# Tuning a minibinder against an Umezawaea plasmid protein

The target is a protein involved in plasmid replication-relaxation from Umezawaea, or possibly one domain of it.

Target sequence: MTDGFTLADRIVALLGHFPNGLTDAQIASQLRVVHDQVNSRCRTLADAGILHRDDFGRPIMNSLVTELPRAEIRTNPSHEWYWEGNVLAELVRYFEMDGWVFLRGDRIMAQRAGRLLHVESKGFPTKRSTSDSKPPHPMEQAEAWYADSLLKVLRLRQDCPDDVVGIGLPDFVCYRELLADTSETLRAMRIDVFLVRAGGRVDCVANH

Starting binder: SKKRKRLLKFLAFLERQRANIARQYNALNLTDPEEKEKARRKYKEDMAGAEQRIAKAKKALEKAEAQ

A model of the two together, with the target as the first chain:
């Protein structure tokens, strides 16, 4: 499942534009990835129920399993507001209130007015990571999570030049500093920023 | 049969996908003429593809039911 962690995500994002699906060869061509890797990833995604592989016609088509928007993704009060699951839930609420219709229940991937939206979200490191024998400093861990988000959204922007692509983060000073340090690049790549506050307010820096 | 049941589930999925294509298109609120025409073309292509998939699934189901 992880030899192309980003490949699986890239396939799902690509298939959002093709409700009737794409063949393995078409996916491989568009993502510029080896056909065997695409075939392997699509079979794994189909086994997981994330896409359908049409096996009674030629060519074999991969299509995304789309779900009607779930009635609710809700914050969990057993966790801090900045827990990744709570940040995700607030972002989902924010986008649903803005008229976006979600295509998946496991990620921020939605459609409105003929455009797709993809948002990578992170929480903020918890004290439990500091109870490890040798945990990274929380600032260093947050920087690593930001870097991971940045890599993912750059790949999304490259694969999906016309989609809305963004990063969602809890509103912490260290994240604000990282965003400030990279702000001109984010603007040039048209990557939106969504800051989630305690209490659920979301602020947006729109670059698209 | 097992194949018949699988085809019935797949047909139900295809019908939902066709309905979703129509719902997404009907929800569009575009003002730029070029973007409106691009959306109309994509809609026609997606619906034609969806109808073709449904037709193929129905033929496969008929074959499976004919023993």
């Amino acid at each position: 499942m992880t030899d192309g962690f980003t490949l699986a995500d890239r396939i799902v994002a690509l298939l959002g534009h093709f409700p009737n699906g794409l063949t393995d060869a078409q996916i491989a061509s568009q993502l510029r990835v080896v056909h065997d890797q695409v075939n392997s990833r699509c079979r794994t995604l189909a086994d997981a129920g994330i896409l359908h592989r049409d096996d009674f016609g030629r060519p074999i088509m991969n299509s995304l399993v789309t779900e009607l928007p779930r009635a609710e993704i809700r914050t969990n009060p057993s966790h801090e507001w900045y827990w990744e699951g709570n940040v995700l839930a607030e972002l989902v609420r924010y986008f649903e209130m803005d008229g976006w219709v979600f295509l998946r229940g496991d990620r921020i991937m939605a459609q409105r007015a003929g455009r797709l939206l993809h948002v990578e979200s992170k929480g903020f490191p918890t004290k439990r990571s500091t109870s490890d024998s040798k945990p990274p400093h929380p600032m260093e861990q947050a920087e690593a999570w930001y870097a991971d988000s940045l890599l993912k959204v750059l790949r999304l922007r490259q694969d999906c030049p016309d989609d809305v692509v963004g990063i969602g983060l809890p509103d912490f000073v260290c994240y604000r500093e990282l965003l400030a340090d990279t702000s001109e690049t984010l603007r040039a790549m048209r990557i939106d920023v969504f800051l989630v506050r305690a209490g659920g307010r979301v602020d947006c820096v729109a670059n698209h | 049969s097992k194949k018949r049941k699988r085809l019935l589930k797949f047909l139900a999925f295809l019908e939902r996908q066709r309905a979703n294509i129509a719902r997404q298109y009907n929800a569009l609120n575009l003002t730029d003429p070029e973007e409106k025409e691009k959306a109309r073309r994509k809609y026609k292509e997606d619906m034609a593809g969806a109808e073709q998939r449904i037709a193929k699934a129905k033929k496969a189901l008929e074959k499976a039911e004919a023993q």

Every structure and effect described here comes from a computer prediction, and none has been measured.

## Round 1: K42->M

K42->M is a probable improvement in binding to the target. The lysine, on the binder's second helix, hydrogen-bonds to the backbone of target H17. Methionine gives up that bond and rests against target G114, while binder Q24 gains a backbone hydrogen bond with target A113 and binder Y25 leans on the same alanine. A closer fit along this target loop may be the benefit. M42 goes into the working design.

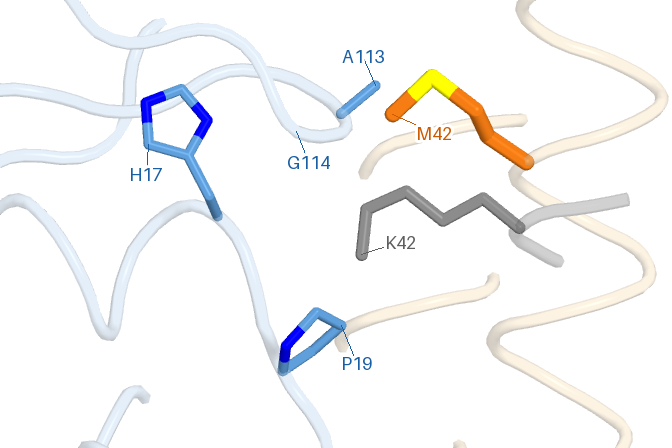
K42->M near target H17, P19, A113 and G114, with the old side chain in gray, the new one in orange and target residues in blue. Each close-up shows one of several predicted models, with close polar atoms joined by dashes; the discussion ignores those that don't recur across predictions.

## Round 2: L28->A/D46->L/G49->D/A50->V

With L28->A/D46->L/G49->D/A50->V, the predicted affinity of the binder for the target falls sharply. In the working design, L28 in the binder's connecting loop touches target R112 and A113. On the second helix, D46 lies against target P19, both D46 and A50 make backbone hydrogen bonds with target N20, and G49 just grazes that asparagine.

The variant has no reliable binding pose to inspect. Three larger side chains might crowd the target's P19–N20 loop, but the blame can't be assigned, and all four mutations are dropped.

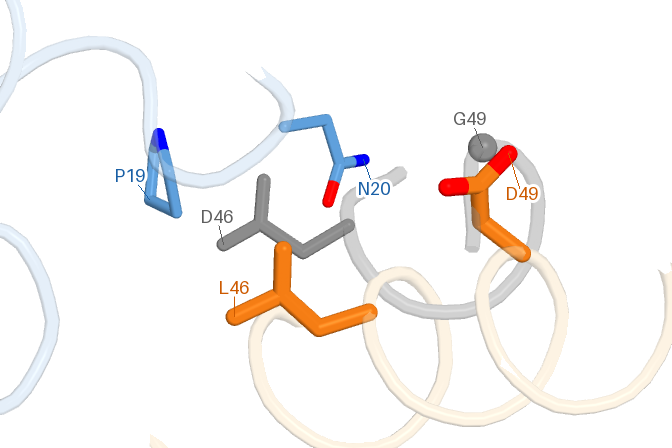
D46->L and G49->D beside target P19 and N20.

## Round 3: K38->A

Under K38->A, modelled affinity for the target goes down. Neither lysine nor alanine holds a steady target contact from this spot on the second helix, yet the binder settles into a different pose. The residue's own contacts don't explain the loss. K38 stays.

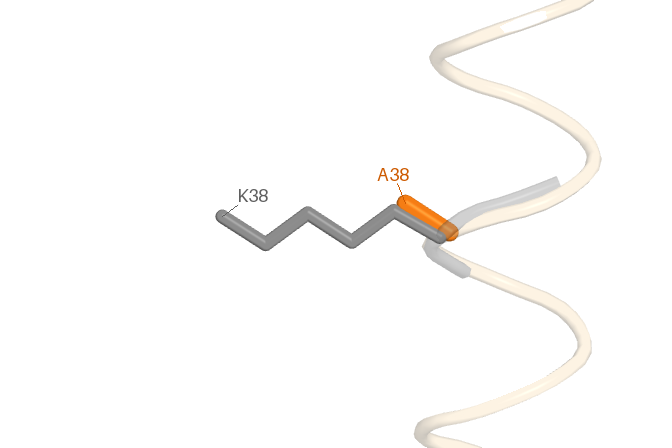
K38->A, with the old binder laid onto the new pose and no target residue close enough to draw.

## Round 4: F10->H/N20->I/I21->W/M42->K

With F10->H/N20->I/I21->W/M42->K applied, binding to the target is presumably enhanced. Three of these mutations are on the first helix. H10 keeps the phenylalanine's contacts with target H52, D54 and F56, and its polar ring adds hydrogen bonds to H52 and D54. I20 trades a hydrogen bond with target T66 for a snug fit along T66, E67 and L68. Where I21 touched only target P19, the broad tryptophan covers P19, N20 and T66 and hydrogen-bonds to T66.

The restored K42 stays against target G114, though the A113 contacts gained in round 1 disappear. Wider coverage by the first helix is a plausible reason for the gain, but no single mutation can claim it. All four carry forward.

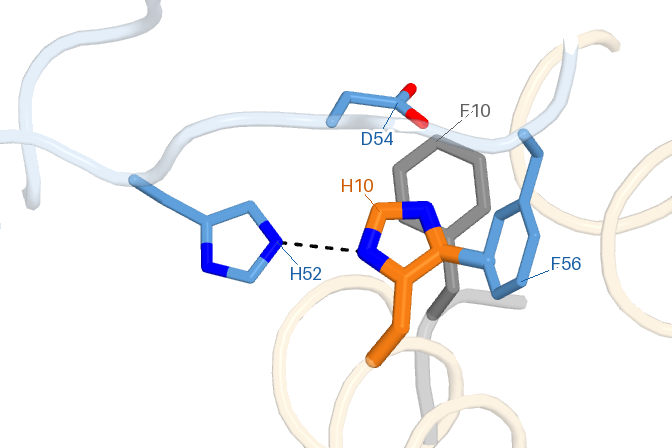
F10->H among target H52, D54 and F56.

## Round 5: I20->N/K56->V

I20->N/K56->V is a probable impairment of binding, and a large one. Asparagine recovers its hydrogen bond to target T66 but no longer reaches L68, and binder Q17 and W21 both lose their own bonds to T66. On the second helix, valine gives up the lysine's faint contact with target F56.

A nonpolar residue at binder position 20 may suit this patch better than another partner for T66, although valine, a poor helix former, could also be responsible. Neither mutation is kept.

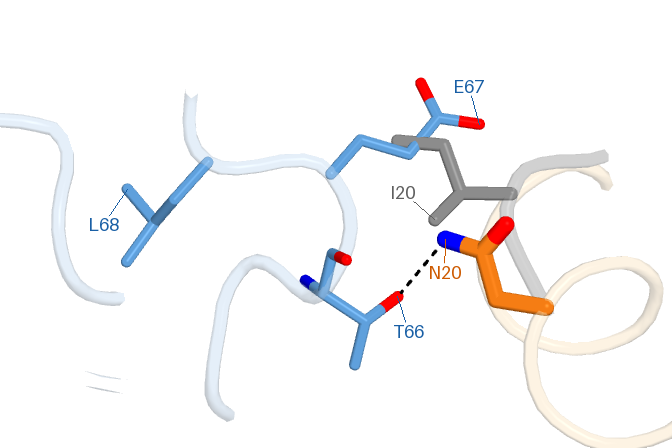
I20->N alongside target T66, E67 and L68.

## Round 6: R6->F/A57->R

With R6->F/A57->R, the computed affinity stays about where it was. Phenylalanine on the first helix forfeits R6's salt bridge to target D55 and finds no lasting partner. On the second helix, R57 keeps the alanine's contact with target F56 and adds a salt bridge to target D54.

Elsewhere, binder R23 pairs with target E67 and binder A60 meets F56, while H10 loosens from target H52 and binder R53 loses its bond to target S63. Gains and losses may simply cancel. The working design is unchanged.

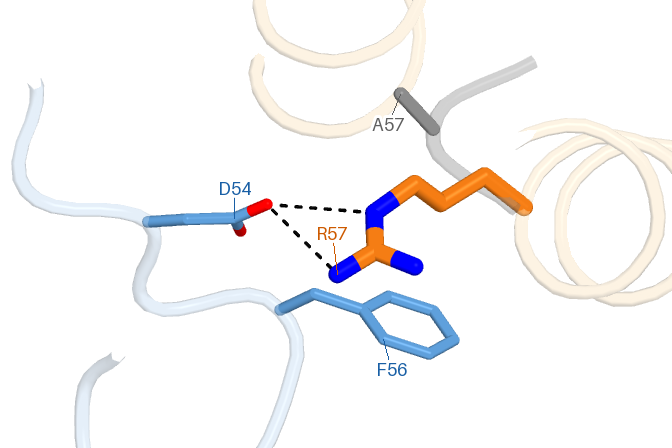
A57->R next to target D54 and F56.

## Round 7: Q17->K

Under Q17->K, predicted affinity goes down steeply. The glutamine, midway along the first helix, rests on target T66 and hydrogen-bonds to it. Lysine bonds instead to the backbone of target P19 and L64, and binder W21 also loses its bond to T66.

Glutamine's amide can both donate and accept hydrogen bonds, whereas lysine only donates and brings a charge, which may unsettle the arrangement around the threonine. Q17 stays.

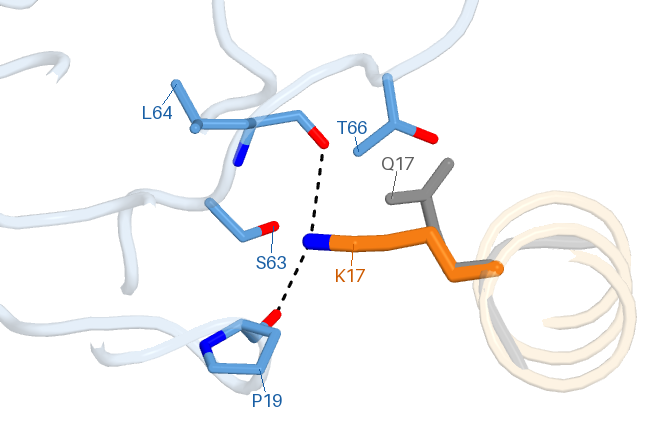
Q17->K near target P19, S63, L64 and T66, with the old binder laid onto the new pose.

## Round 8: H10->R

With H10->R applied, binding is presumably much reduced. Arginine forms a salt bridge with target D54 and still touches F56, but it loses all contact with target H52. Binder R53's bond to target S63 goes too.

Phenylalanine and histidine both reach H52 from here, so a compact ring seems to fit this site better than a long, flexible chain, even one with a complementary charge. H10 is retained.

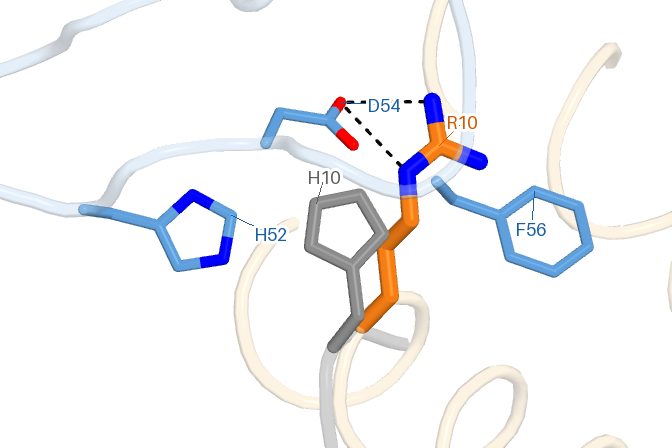
H10->R among target H52, D54 and F56.

## Round 9: F13->M

F13->M probably brings a major impairment of binding. From the first helix, the phenylalanine spans target H52 and V65. Methionine reaches only H52, and binder Q17 no longer nestles against target T66.

Both side chains are hydrophobic, so the likely difference is shape: a flat, rigid ring covers a surface that a thin chain cannot. F13 remains.

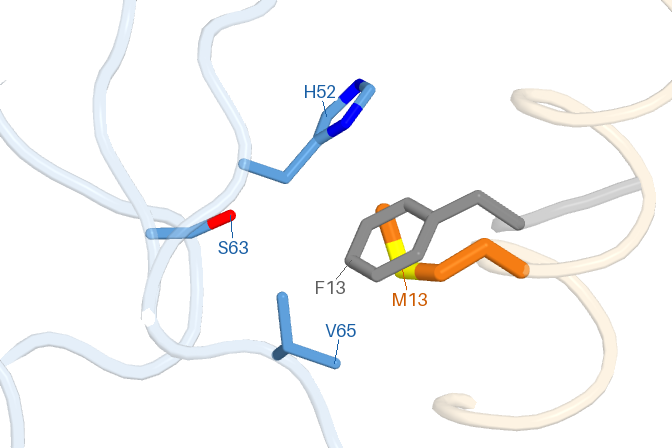
F13->M near target H52, S63 and V65.

## Round 10: R53->Q

With R53->Q, the binder's expected affinity falls a long way. The arginine extends from the second helix, lying along target N20 and hydrogen-bonding to target S63. The shorter glutamine manages only a hydrogen bond to N20. Binder W21 loses its bond to target T66, and a new one from binder R16 to that residue's backbone apparently doesn't compensate.

Arginine's reach probably matters here, and perhaps its charge, with target D54 nearby. It stays.

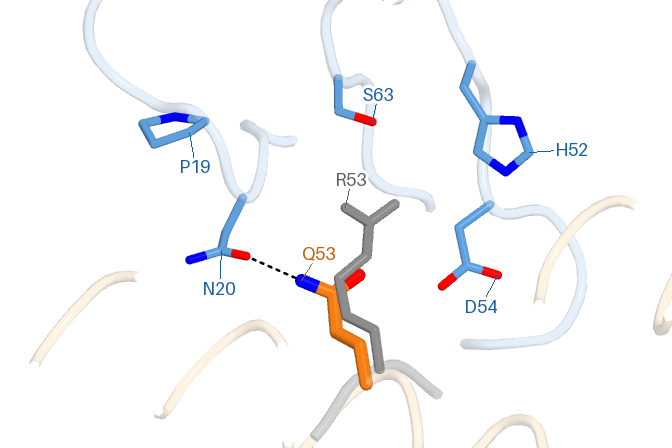
R53->Q with target P19, N20, H52, D54 and S63.

## Round 11: L7->K/F13->M/L28->S/R53->I

Under L7->K/F13->M/L28->S/R53->I, modelled affinity goes down heavily. The mutations replace a leucine that sits against target F56, the ring spanning target H52 and V65, a loop leucine that skims target G99 and V101, and the arginine linking target N20 and S63.

The variant can't be placed on the target with confidence. F13->M was costly alone, as was a different replacement of binder R53, so this result says little about positions 7 and 28. The set is discarded.

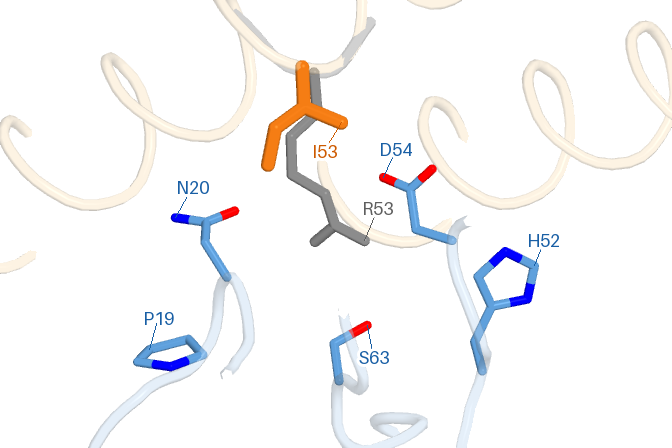
R53->I near target P19, N20, H52, D54 and S63, with the variant laid onto the earlier design's pose.

## Round 12: E15->N/K38->A

With E15->N/K38->A applied, binding is presumably strengthened. Position 15, on the first helix, has no persistent target contact before or after. Alanine 38 settles against target A113, which the lysine only brushed, and binder K42 gains a hydrogen bond to target Q111.

A small side chain may let the second helix sit closer to this loop. But K38->A alone was unfavorable in round 3, so either the mutations from round 4 or the accompanying N15 seem to change its effect. Both mutations join the working design.

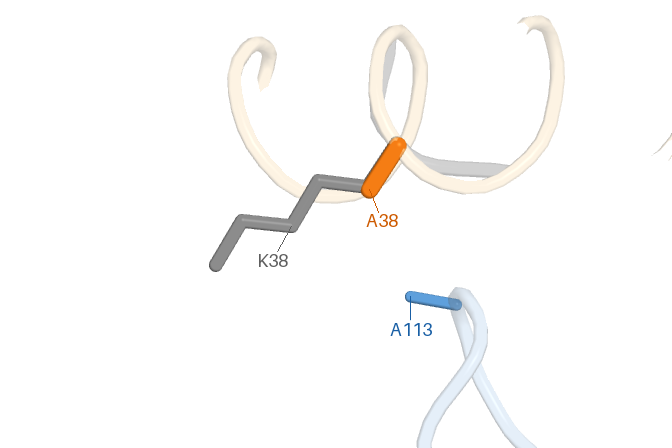
K38->A beside target A113.

## Round 13: L30->R

L30->R is probably a severe impairment of binding. The leucine, in the binder's loop, lies against target R112. Arginine finds a hydrogen bond to the backbone of target G99 but puts its positive charge close to that of R112.

Repulsion is a likely cause, and it would fit the loss of the A38–A113 contact and the K42–Q111 bond gained in the previous round. L30 is kept.

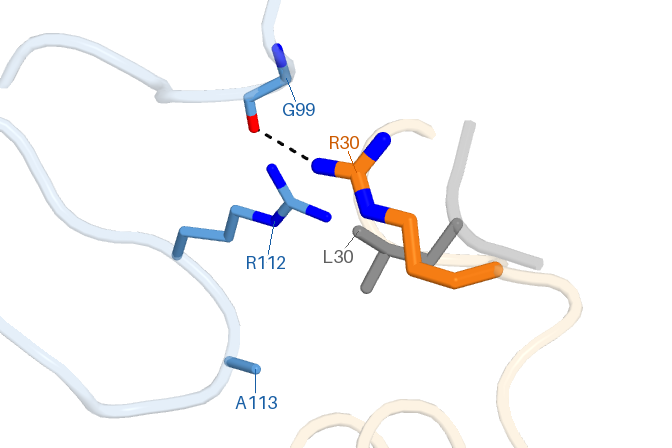
L30->R near target G99, R112 and A113.

## Round 14: F13->R

With F13->R, predicted affinity drops drastically. The ring that covered target H52 and V65 is gone, and no dependable pose emerges. Like methionine, arginine lacks an aromatic ring, and it also brings a charge to a partly nonpolar patch. Together the two results suggest that this site depends on the ring, and F13 stays.

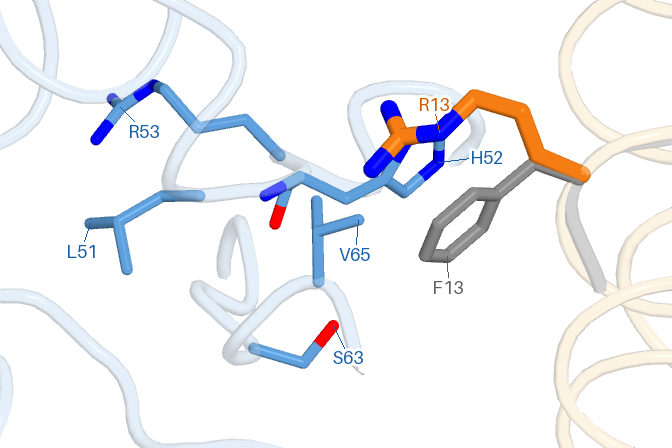
F13->R near target L51, H52, R53, S63 and V65, with the variant laid onto the earlier design's pose.

## Round 15: A50->L

Under A50->L, computed affinity goes up. Leucine makes the same backbone hydrogen bond with target N20 as alanine did, so its own contacts don't account for the gain. The differences appear on the first helix, where Q17 adds a bond to the backbone of target T66 and W21 fits against that threonine.

The larger side chain may adjust how the binder's helices sit together. L50 enters the working design.

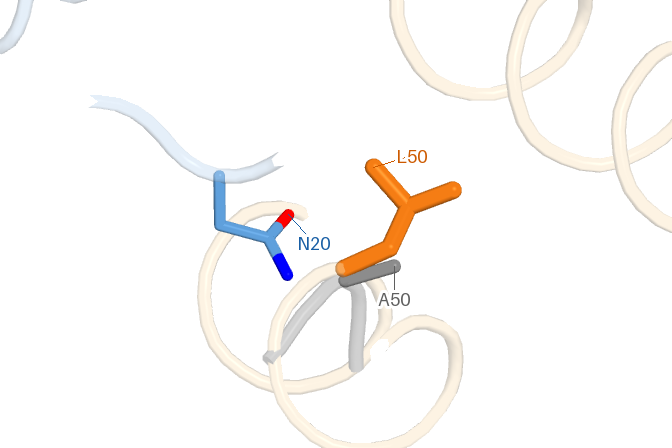
A50->L next to target N20.

## Round 16: R6->I/E35->K/D46->A/L50->I

With R6->I/E35->K/D46->A/L50->I applied, binding is presumably far weaker. Isoleucine 6 loses the salt bridge to target D55. On the second helix, E35 had paired with target R112 and touched A113, whereas lysine ends up near the like charge of target R115. A46 and I50 preserve their predecessors' contacts with the target's P19–N20 loop.

The pose shifts, and among other changes binder L14 leaves target F56 and Q17 loses its bond to the T66 backbone. The charge reversal is a reasonable suspect, but it isn't tested alone. None of the four is adopted.

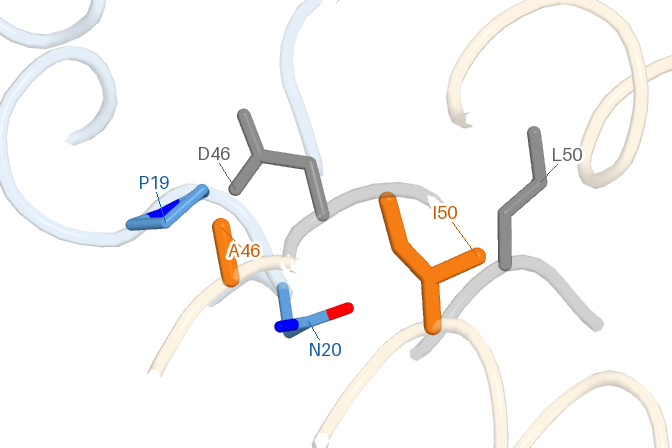
D46->A and L50->I beside target P19 and N20.

## What the target wants

The best design is the one from round 15, carrying F10->H/E15->N/N20->I/I21->W/K38->A/A50->L relative to the start. It is predicted to bind far better than the starting binder, with a confidently modelled interface.

Final binder: SKKRKRLLKHLAFLNRQRAIWARQYNALNLTDPEEKEAARRKYKEDMAGLEQRIAKAKKALEKAEAQ

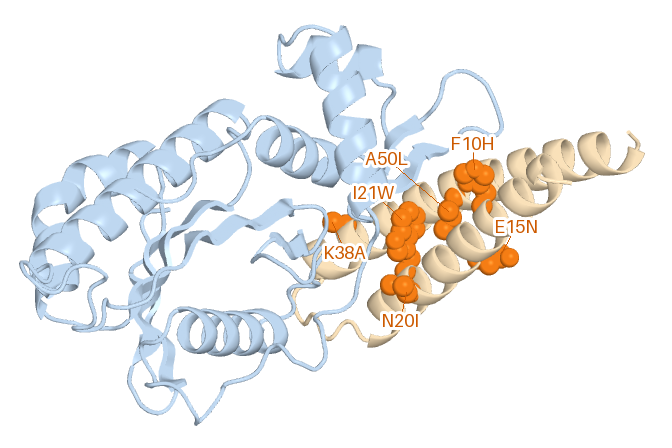
The final complex, with the target in pale blue, the binder in pale orange and side chains that differ from the start as orange spheres.

On the binder's first helix, the predictions favor rings facing target H52: histidine at 10, which in the final model hydrogen-bonds to H52 and D55, and phenylalanine at 13, which also covers V65. They favor glutamine at 17 for target T66, flanked by the bulky I20 and W21, though those two were only introduced as part of a group. Binder L7, L14, K56 and A57 gather around target F56, and Q24 reaches target L68, V101 and F102.

On the second helix, the predictions favor leucine over alanine at 50 and a long, positive arginine at 53, which ties together target N20, S63 and D54. Near the target's Q111–G114 stretch, the best model uses a nonpolar L30, an acidic E35, a small A38 whose value depends on context, and a hydrogen-bonding K42.

The predictions argue against flexible chains in place of the rings at 10 and 13, lysine at 17, a shorter side chain at 53, and added positive charge near target R112. A new salt bridge or hydrogen bond is not enough to raise predicted affinity here when it comes at the expense of a well-fitting contact.